User: A leucine on a strand of Gem-associated protein 7 lies where the CDR loops of my nanobody converge. How does the nanobody sit on this target?

Target: MKSESNDDQLSSKQDARAKLRESFLKAVNSLHGESCSIFTYEQSKLTGTFSSWKPDGSEVLIHDMKTPANIVMTSALLRTPDILAIQFDNPVVLKI

Starting nanobody: EVQLLESGGGEVQPGGSLRLSCAASGFTDPSDPMSWYRQAPGKQREWVSTIHSDGSIIYAESVKGRFTISRDNAKNTLYLQMSSLRAEDTAVYYCAKLVRFPYRPGIRFPEYWGQGTLVTVKP

The predicted pose of the binder on its target:
Amino acid sequence: MKSESNDDQLSSKQDARAKLRESFLKAVNSLHGESCSIFTYEQSKLTGTFSSWKPDGSEVLIHDMKTPANIVMTSALLRTPDILAIQFDNPVVLKI
Amino acid sequence: EVQLLESGGGEVQPGGSLRLSCAASGFTDPSDPMSWYRQAPGKQREWVSTIHSDGSIIYAESVKGRFTISRDNAKNTLYLQMSSLRAEDTAVYYCAKLVRFPYRPGIRFPEYWGQGTLVTVKP
């Protein structure tokens, strides 16, 4: 009797991807307090202090965020799909 | 319109506990993300914790493991359970509600703030 299937192997790969994403997000959260620039798909450059990424990766929290129009927000919660890249101003050490 | 009212602050010894409450009133979406901030004398306001619309939670590293944020949507009230308090936790604590920014609807920001509640941890 054969108990393994392609569904079992696919589920194992999906579990591995979820664990890798979780580990990445935890490592990125060690960047809390680091100065950064956020580039959006609307070609805006936002600046601020990185705070934390939501555990499922869907949103990111930025402190003291400044827009190109010089509007400053004490905190801002941004949707990850709107972000093209986050650039940190200084070399950073990730804690895993 | 939307009003946030913090309570539960007071004096406590190091290692003690306090529970802060933030009652929201007015026409508001109870699922909007909410946050706690604090401001120590002579310092800039510091983010403490956020509870998202889906209930997921993030904490500042300085309070992780000691503070617990929670929300009762039926009572429209945000809570911060603080334990193992230290002198550096002395601050005015504020709650805030994060709403959509008009020019960039994918961004939420703290438009509504409470007046704050003072927490003093005696040395």
């Amino acid at each position: 009797m054969k108990s393994e299937s392609n569904d079992d192997q696919l589920s194992s790969k999906q579990d591995a991807r979820a664990k890798l994403r979780e580990s990445f997000l935890k490592a990125v959260n060690s960047l809390h307090g680091e100065s950064c620039s956020i580039f959006t798909y609307e070609q805006s450059k936002l600046t601020g202090t990185f705070s934390s990424w939501k555990p499922d990766g869907s949103e990111v929290l930025i402190h003291d965020m400044k827009t190109p129009a010089n509007i400053v927000m004490t905190s801002a919660l941004l949707r990850t799909p709107d972000i093209l890249a986050i650039q940190f101003d200084n070399p950073v050490v990730l804690k895993i | 319109e939307v009003q946030l009212l913090e309570s539960g602050g007071g004096e406590v010894q190091p290692g003690g506990s306090l529970r802060l409450s933030c009652a929201a009133s007015g026409f508001t979406d109870p699922s909007d993300p909410m946050s706690w901030y604090r401001q120590a004398p002579g310092k800039q306001r510091e983010w403490v914790s956020t509870i998202h619309s889906d209930g997921s939670i993030i904490y500042a590293e300085s309070v992780k493991g000691r503070f617990t944020i929670s929300r009762d949507n039926a009572k429209n009230t945000l809570y911060l359970q603080m334990s193992s308090l230290r002198a550096e936790d002395t601050a005015v604590y504020y709650c805030a509600k994060l709403v959509r920014f008009p020019y960039r609807p994918g961004i939420r920001f703290p438009e509504y703030w409470g007046q704050g509640t003072l927490v003093t941890v005696k040395p």

Model: The complexes are computer models, so every outcome is a prediction, not a measurement. Numbering runs sequentially along each chain, without an antibody scheme. That leucine is target L77. Binder P33, H52 and L98 rest against it, and binder R108 forms a backbone hydrogen bond with it. CDR3 also covers target M65, I71 and M73, while the framework meets target L61, H63 and S75.

User: Taking that as the parent sequence, what does I107→Y in CDR3 do?

Model: Predicted affinity falls. Binder I107 lies against target M65, and the tyrosine variant has no reliable pose. The larger, more polar ring may fit poorly beside the methionine. The parent sequence stays.

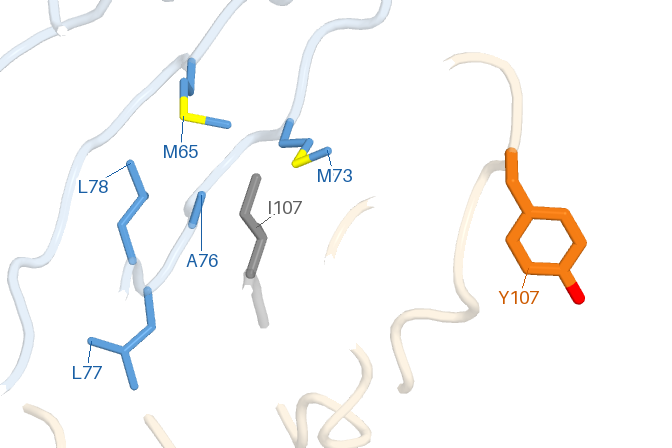
I107→Y overlaid on the parent pose, with the old side chain gray, the new one orange, and target residues including M65, M73 and L78 blue. The close-ups each come from a single predicted structure, whose polar contacts are dashed; the description keeps to bonds found in a majority of the models.

User: What about D54→W in CDR2?

Model: The swap is predicted to destabilize the complex and is dropped. Binder D54 forms a salt bridge with target K54, although it also sits near the like charge of target D56. Tryptophan cannot be placed with confidence, but losing the bridge plausibly outweighs any relief from repulsion.

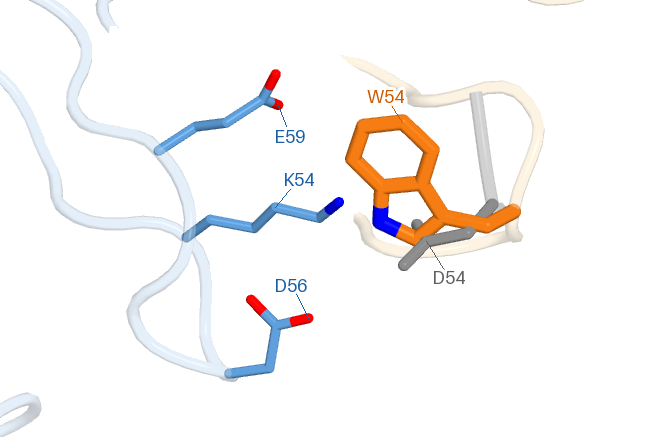
D54→W on the parent pose, beside target K54, D56 and E59.

User: And H52→D and S56→Y in CDR2, with R104→S in CDR3?

Model: The modelled interface deteriorates, so none is kept. In the parent, H52 leans on target K54 and L77, S56 grazes target K54 and P55, and R104 hydrogen-bonds to target S44. With no dependable new pose, the loss cannot be traced to one swap.

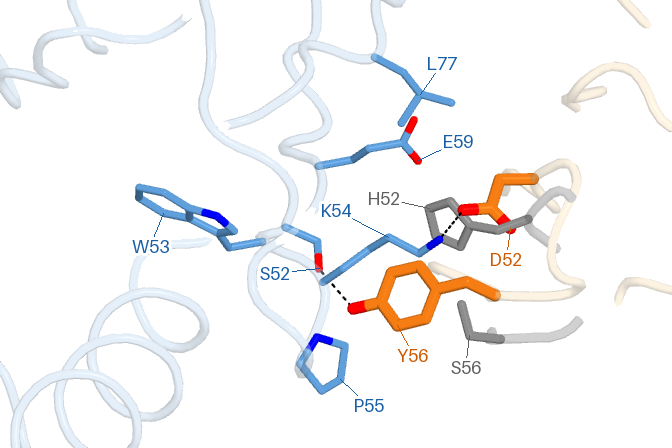
H52→D and S56→Y near target K54, P55, E59 and L77.

User: How does a round with S56→I, I107→L and P110→L go?

Model: Predicted affinity drops, and the parent stands. Besides the lightly engaged S56, this alters the CDR3 residues resting on target M65 and S75. Leucine branches differently from isoleucine and lacks proline's backbone constraint. Either could matter, but the variant's pose is uncertain.

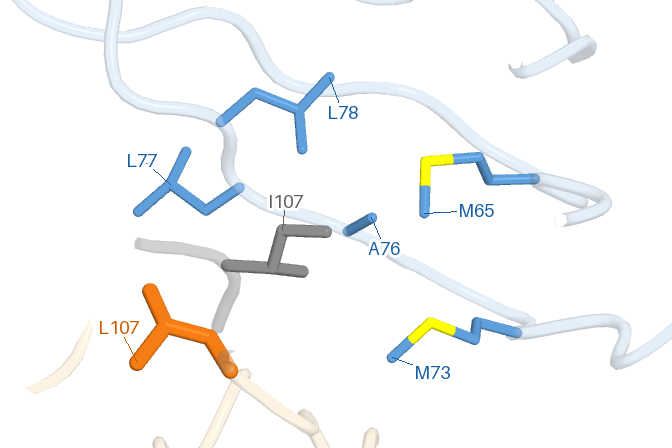
I107→L among target M65, M73 and L78.

User: What about I57→A in CDR2, with L98→W and F109→Y in CDR3?

Model: Predicted affinity rises sharply, and this becomes the parent sequence. Where binder L98 meets only target L77, W98 spreads across target L61, S75, A76 and L77. Binder Y109 retains phenylalanine's contact with target M73, and position 57 still just brushes target P55. In the framework, E61 gains contact with target H32, while Y37 loses its packing against target S75. The broad indole covering a largely nonpolar surface is the likeliest contributor, though this round does not isolate it.

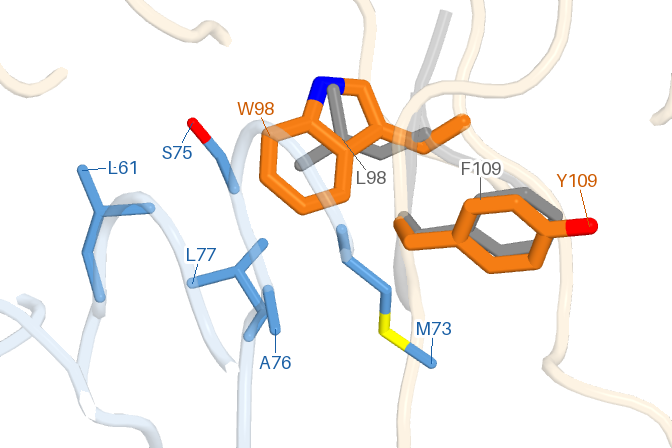
L98→W and F109→Y with target L61, M73, S75, A76 and L77.

User: From there, what happens with D54→L, I58→P and R104→A?

Model: The modelled interface deteriorates badly, so the parent is retained. The swaps remove the side chains that pair with target K54, lie against target P55 and L61, and hydrogen-bond to target S44. Proline may also distort the CDR2 backbone, but no trustworthy pose shows what gives way.

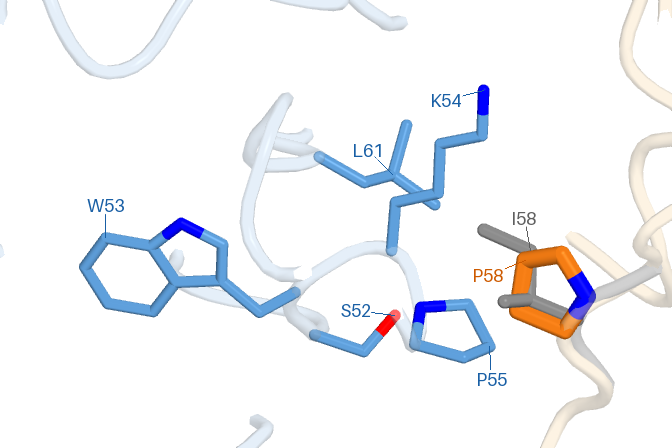
I58→P on the parent pose, near target K54, P55 and L61.

User: And H52→K, W98→Y and G106→A?

Model: They are predicted to destabilize the complex greatly and are discarded. No clear pose emerges, so the reasons are tentative. Lysine brings positive charge toward target K54, and tyrosine offers less surface than tryptophan. Alanine adds a methyl where CDR3 glycine skims target L77, L78, R79 and D82.

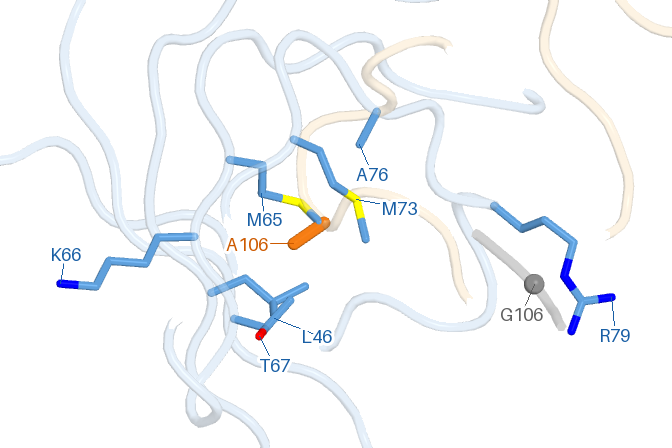
G106→A on the parent pose, with target M65, A76 and R79 among its neighbours.

User: What comes of A57→L, F101→E and Y109→N?

Model: Predicted affinity falls steeply, leaving the parent in place. Binder A57 hardly reaches target P55, but F101 covers target I71 and M73, and Y109 also lies on that methionine. The variant has no settled pose. Polar replacements probably suit this greasy patch poorly.

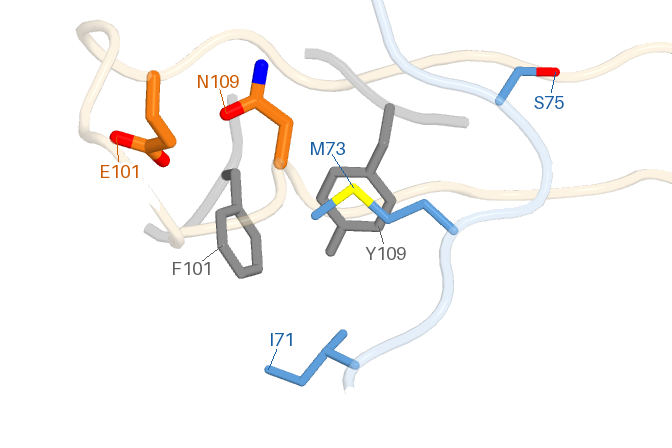
F101→E and Y109→N on the parent pose, by target I71, M73 and S75.

User: What does Y109→N do alone?

Model: It too is predicted to destabilize the complex severely, so Y109 stays. Asparagine leaves target M73 and only grazes target I71 and V72. The nanobody shifts: its W47 gains target H32, but its W47 and I58 lose target L61, and its H52 loses target L77. The ring at 109 appears to help position the whole binder.

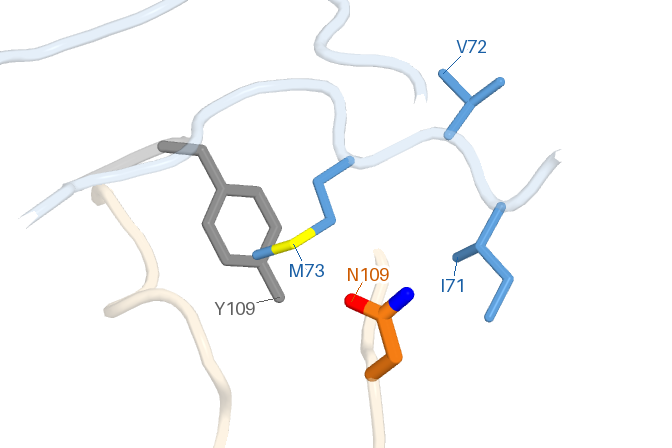
Y109→N near target I71, V72 and M73, with the parent laid onto the new pose.

User: And Y109→L?

Model: Predicted affinity again falls a long way, and the swap is dropped. Leucine touches target M73 and A76, binder S56 gains target P55, and binder G106 adds a backbone hydrogen bond to target R79. However, binder F101 loses target I71 and binder I107 loses target M73. Hydrophobicity alone seems insufficient, perhaps because an aromatic ring supports the neighbouring CDR3 side chains.

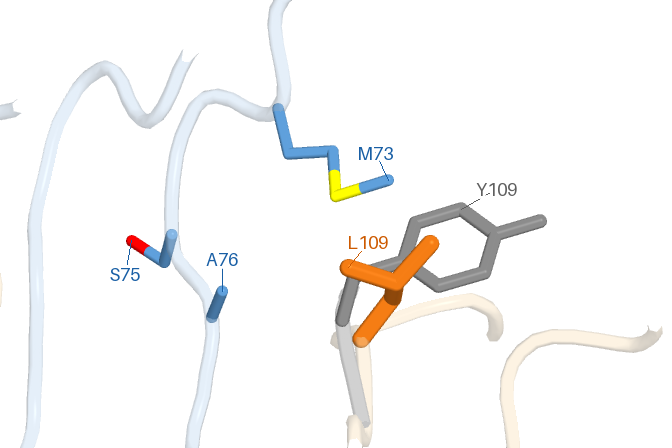
Y109→L beside target M73, S75 and A76.

User: What about P110→S by itself?

Model: The modelled interface deteriorates markedly, so proline remains. It rests on target S75, whereas the serine variant cannot be positioned reliably. Proline's rigidity may hold this end of CDR3 in shape.

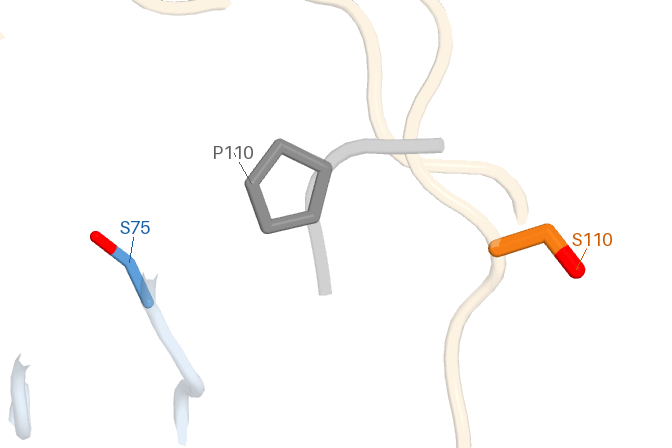
P110→S on the parent pose, next to target S75.

User: How do S56→K, I58→R and R108→Q fare?

Model: Predicted affinity falls heavily, and none carries forward. Binder K56 scarcely reaches target D56, and Q108 preserves the backbone bond to target L77. Binder R58 hydrogen-bonds to target S52 and lies along target K54 and P55, but gives up isoleucine's contact with target L61. Binder E61 also loses target H32, and binder I107 loses target L78. Lost nonpolar packing and extra positive charge near target K54 are both possible causes.

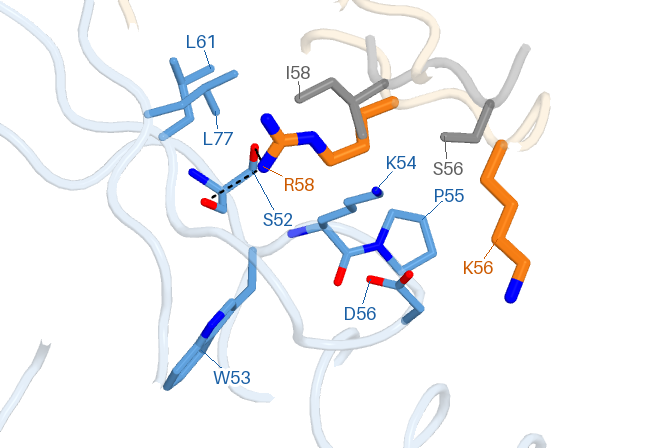
I58→R and S56→K with target S52, K54, P55, D56 and L61.

User: What does R108→Y do?

Model: It is predicted to destabilize the complex, so arginine stays. The backbone bond to target L77 survives, and binder G106 gains one to target R79. Yet binder F101 and I107 lose target I71 and M73 respectively. As with Y109→L, the added bond seems not to repay the lost packing.

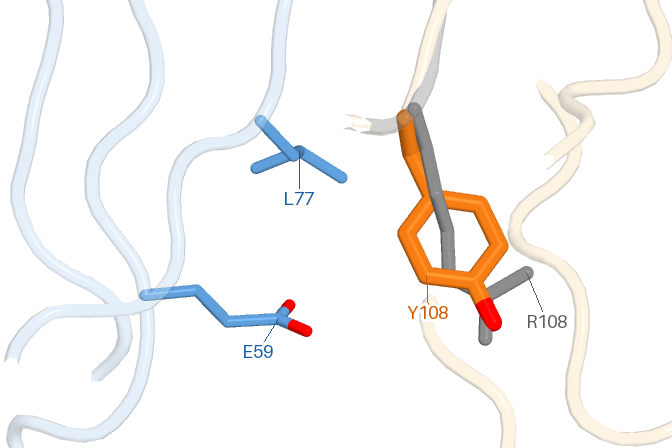
R108→Y beside target E59 and L77.

User: And H52→W?

Model: The modelled interface improves, making this the parent sequence. Tryptophan keeps histidine's contacts with target K54 and L77 and adds a hydrogen bond to target E59. Nearby, binder S56 settles against target K54 and P55. The indole probably suits this mixed spot by offering both a wide nonpolar face and an NH for the carboxylate.

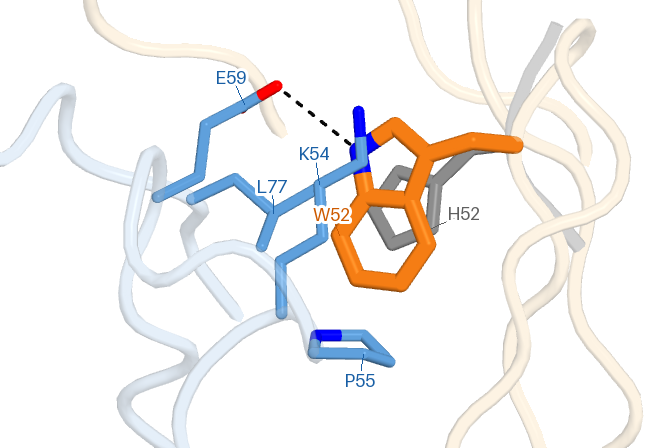
H52→W with target K54, P55, E59 and L77.

User: On that parent, what happens with I107→T?

Model: Predicted affinity falls sharply, so isoleucine is kept. Binder I107 nestles among target M65, M73 and L78, while threonine makes no lasting contact. The pose moves: binder Y37 trades its hydrogen bond to target S75 for one to target H63, and binder W47 leaves target L61 and H63 for H32. Threonine is likely too small and polar for this cluster.

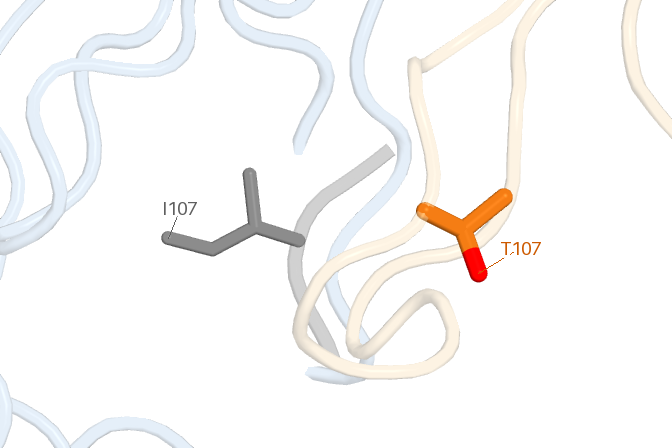
I107→T with the parent laid onto the new pose and no target residue close enough to draw.

User: What about R108→T?

Model: Predicted affinity is essentially unchanged, and the parent stays. Threonine gives up the salt bridge that R108 makes with target E59 in this parent, but keeps the backbone bond to target L77. Binder G106 gains a backbone bond to target R79, while binder S56 loses target K54. These changes may offset each other, or the salt bridge may contribute little.

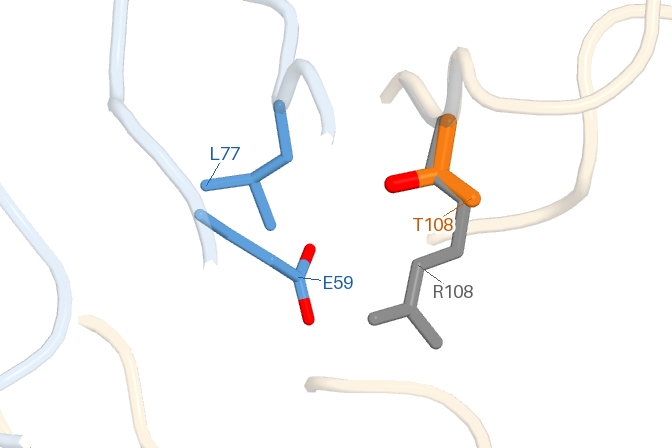
R108→T near target E59 and L77.

User: Which design ranks highest overall?

Model: The one carrying H52→W, I57→A, L98→W and F109→Y, with predicted affinity far above the start and a confidently modelled interface.

Its sequence: EVQLLESGGGEVQPGGSLRLSCAASGFTDPSDPMSWYRQAPGKQREWVSTIWSDGSAIYAESVKGRFTISRDNAKNTLYLQMSSLRAEDTAVYYCAKWVRFPYRPGIRYPEYWGQGTLVTVKP

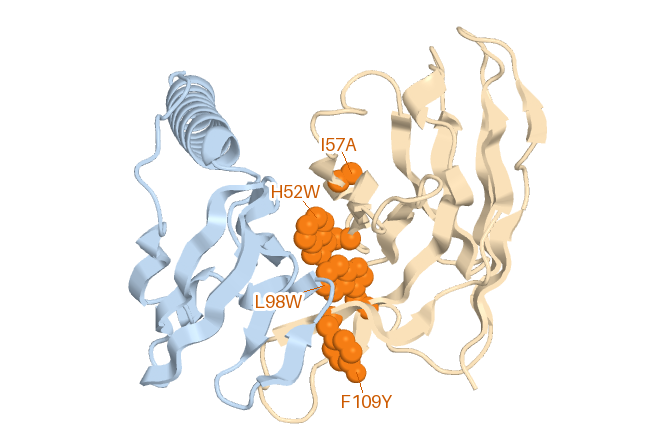
The whole final complex, with the target pale blue, the binder pale orange and the side chains that differ from the start as orange spheres.

User: So what does this target want from a binder?

Model: The predictions favor broad aromatic coverage around target L77, with binder W98 reaching toward target L61 and binder W52 also bonding to target E59. On the patch formed by target M65, I71, M73 and L78, they favor isoleucine at binder 107 and an aromatic ring at 109, followed by proline at 110. Binder D54 suits target K54. Binder F101 and I58 supply nonpolar packing and R104 bonds to target E42 and S44, though these positions change only in combined swaps. At binder 108, the backbone bond persists in every variant, and threonine serves about as well as arginine.

The models disfavor tyrosine at binder 107 or 108, leucine at 109, small polar residues at 107, 109 or 110, and new hydrogen bonds gained at the expense of hydrophobic packing.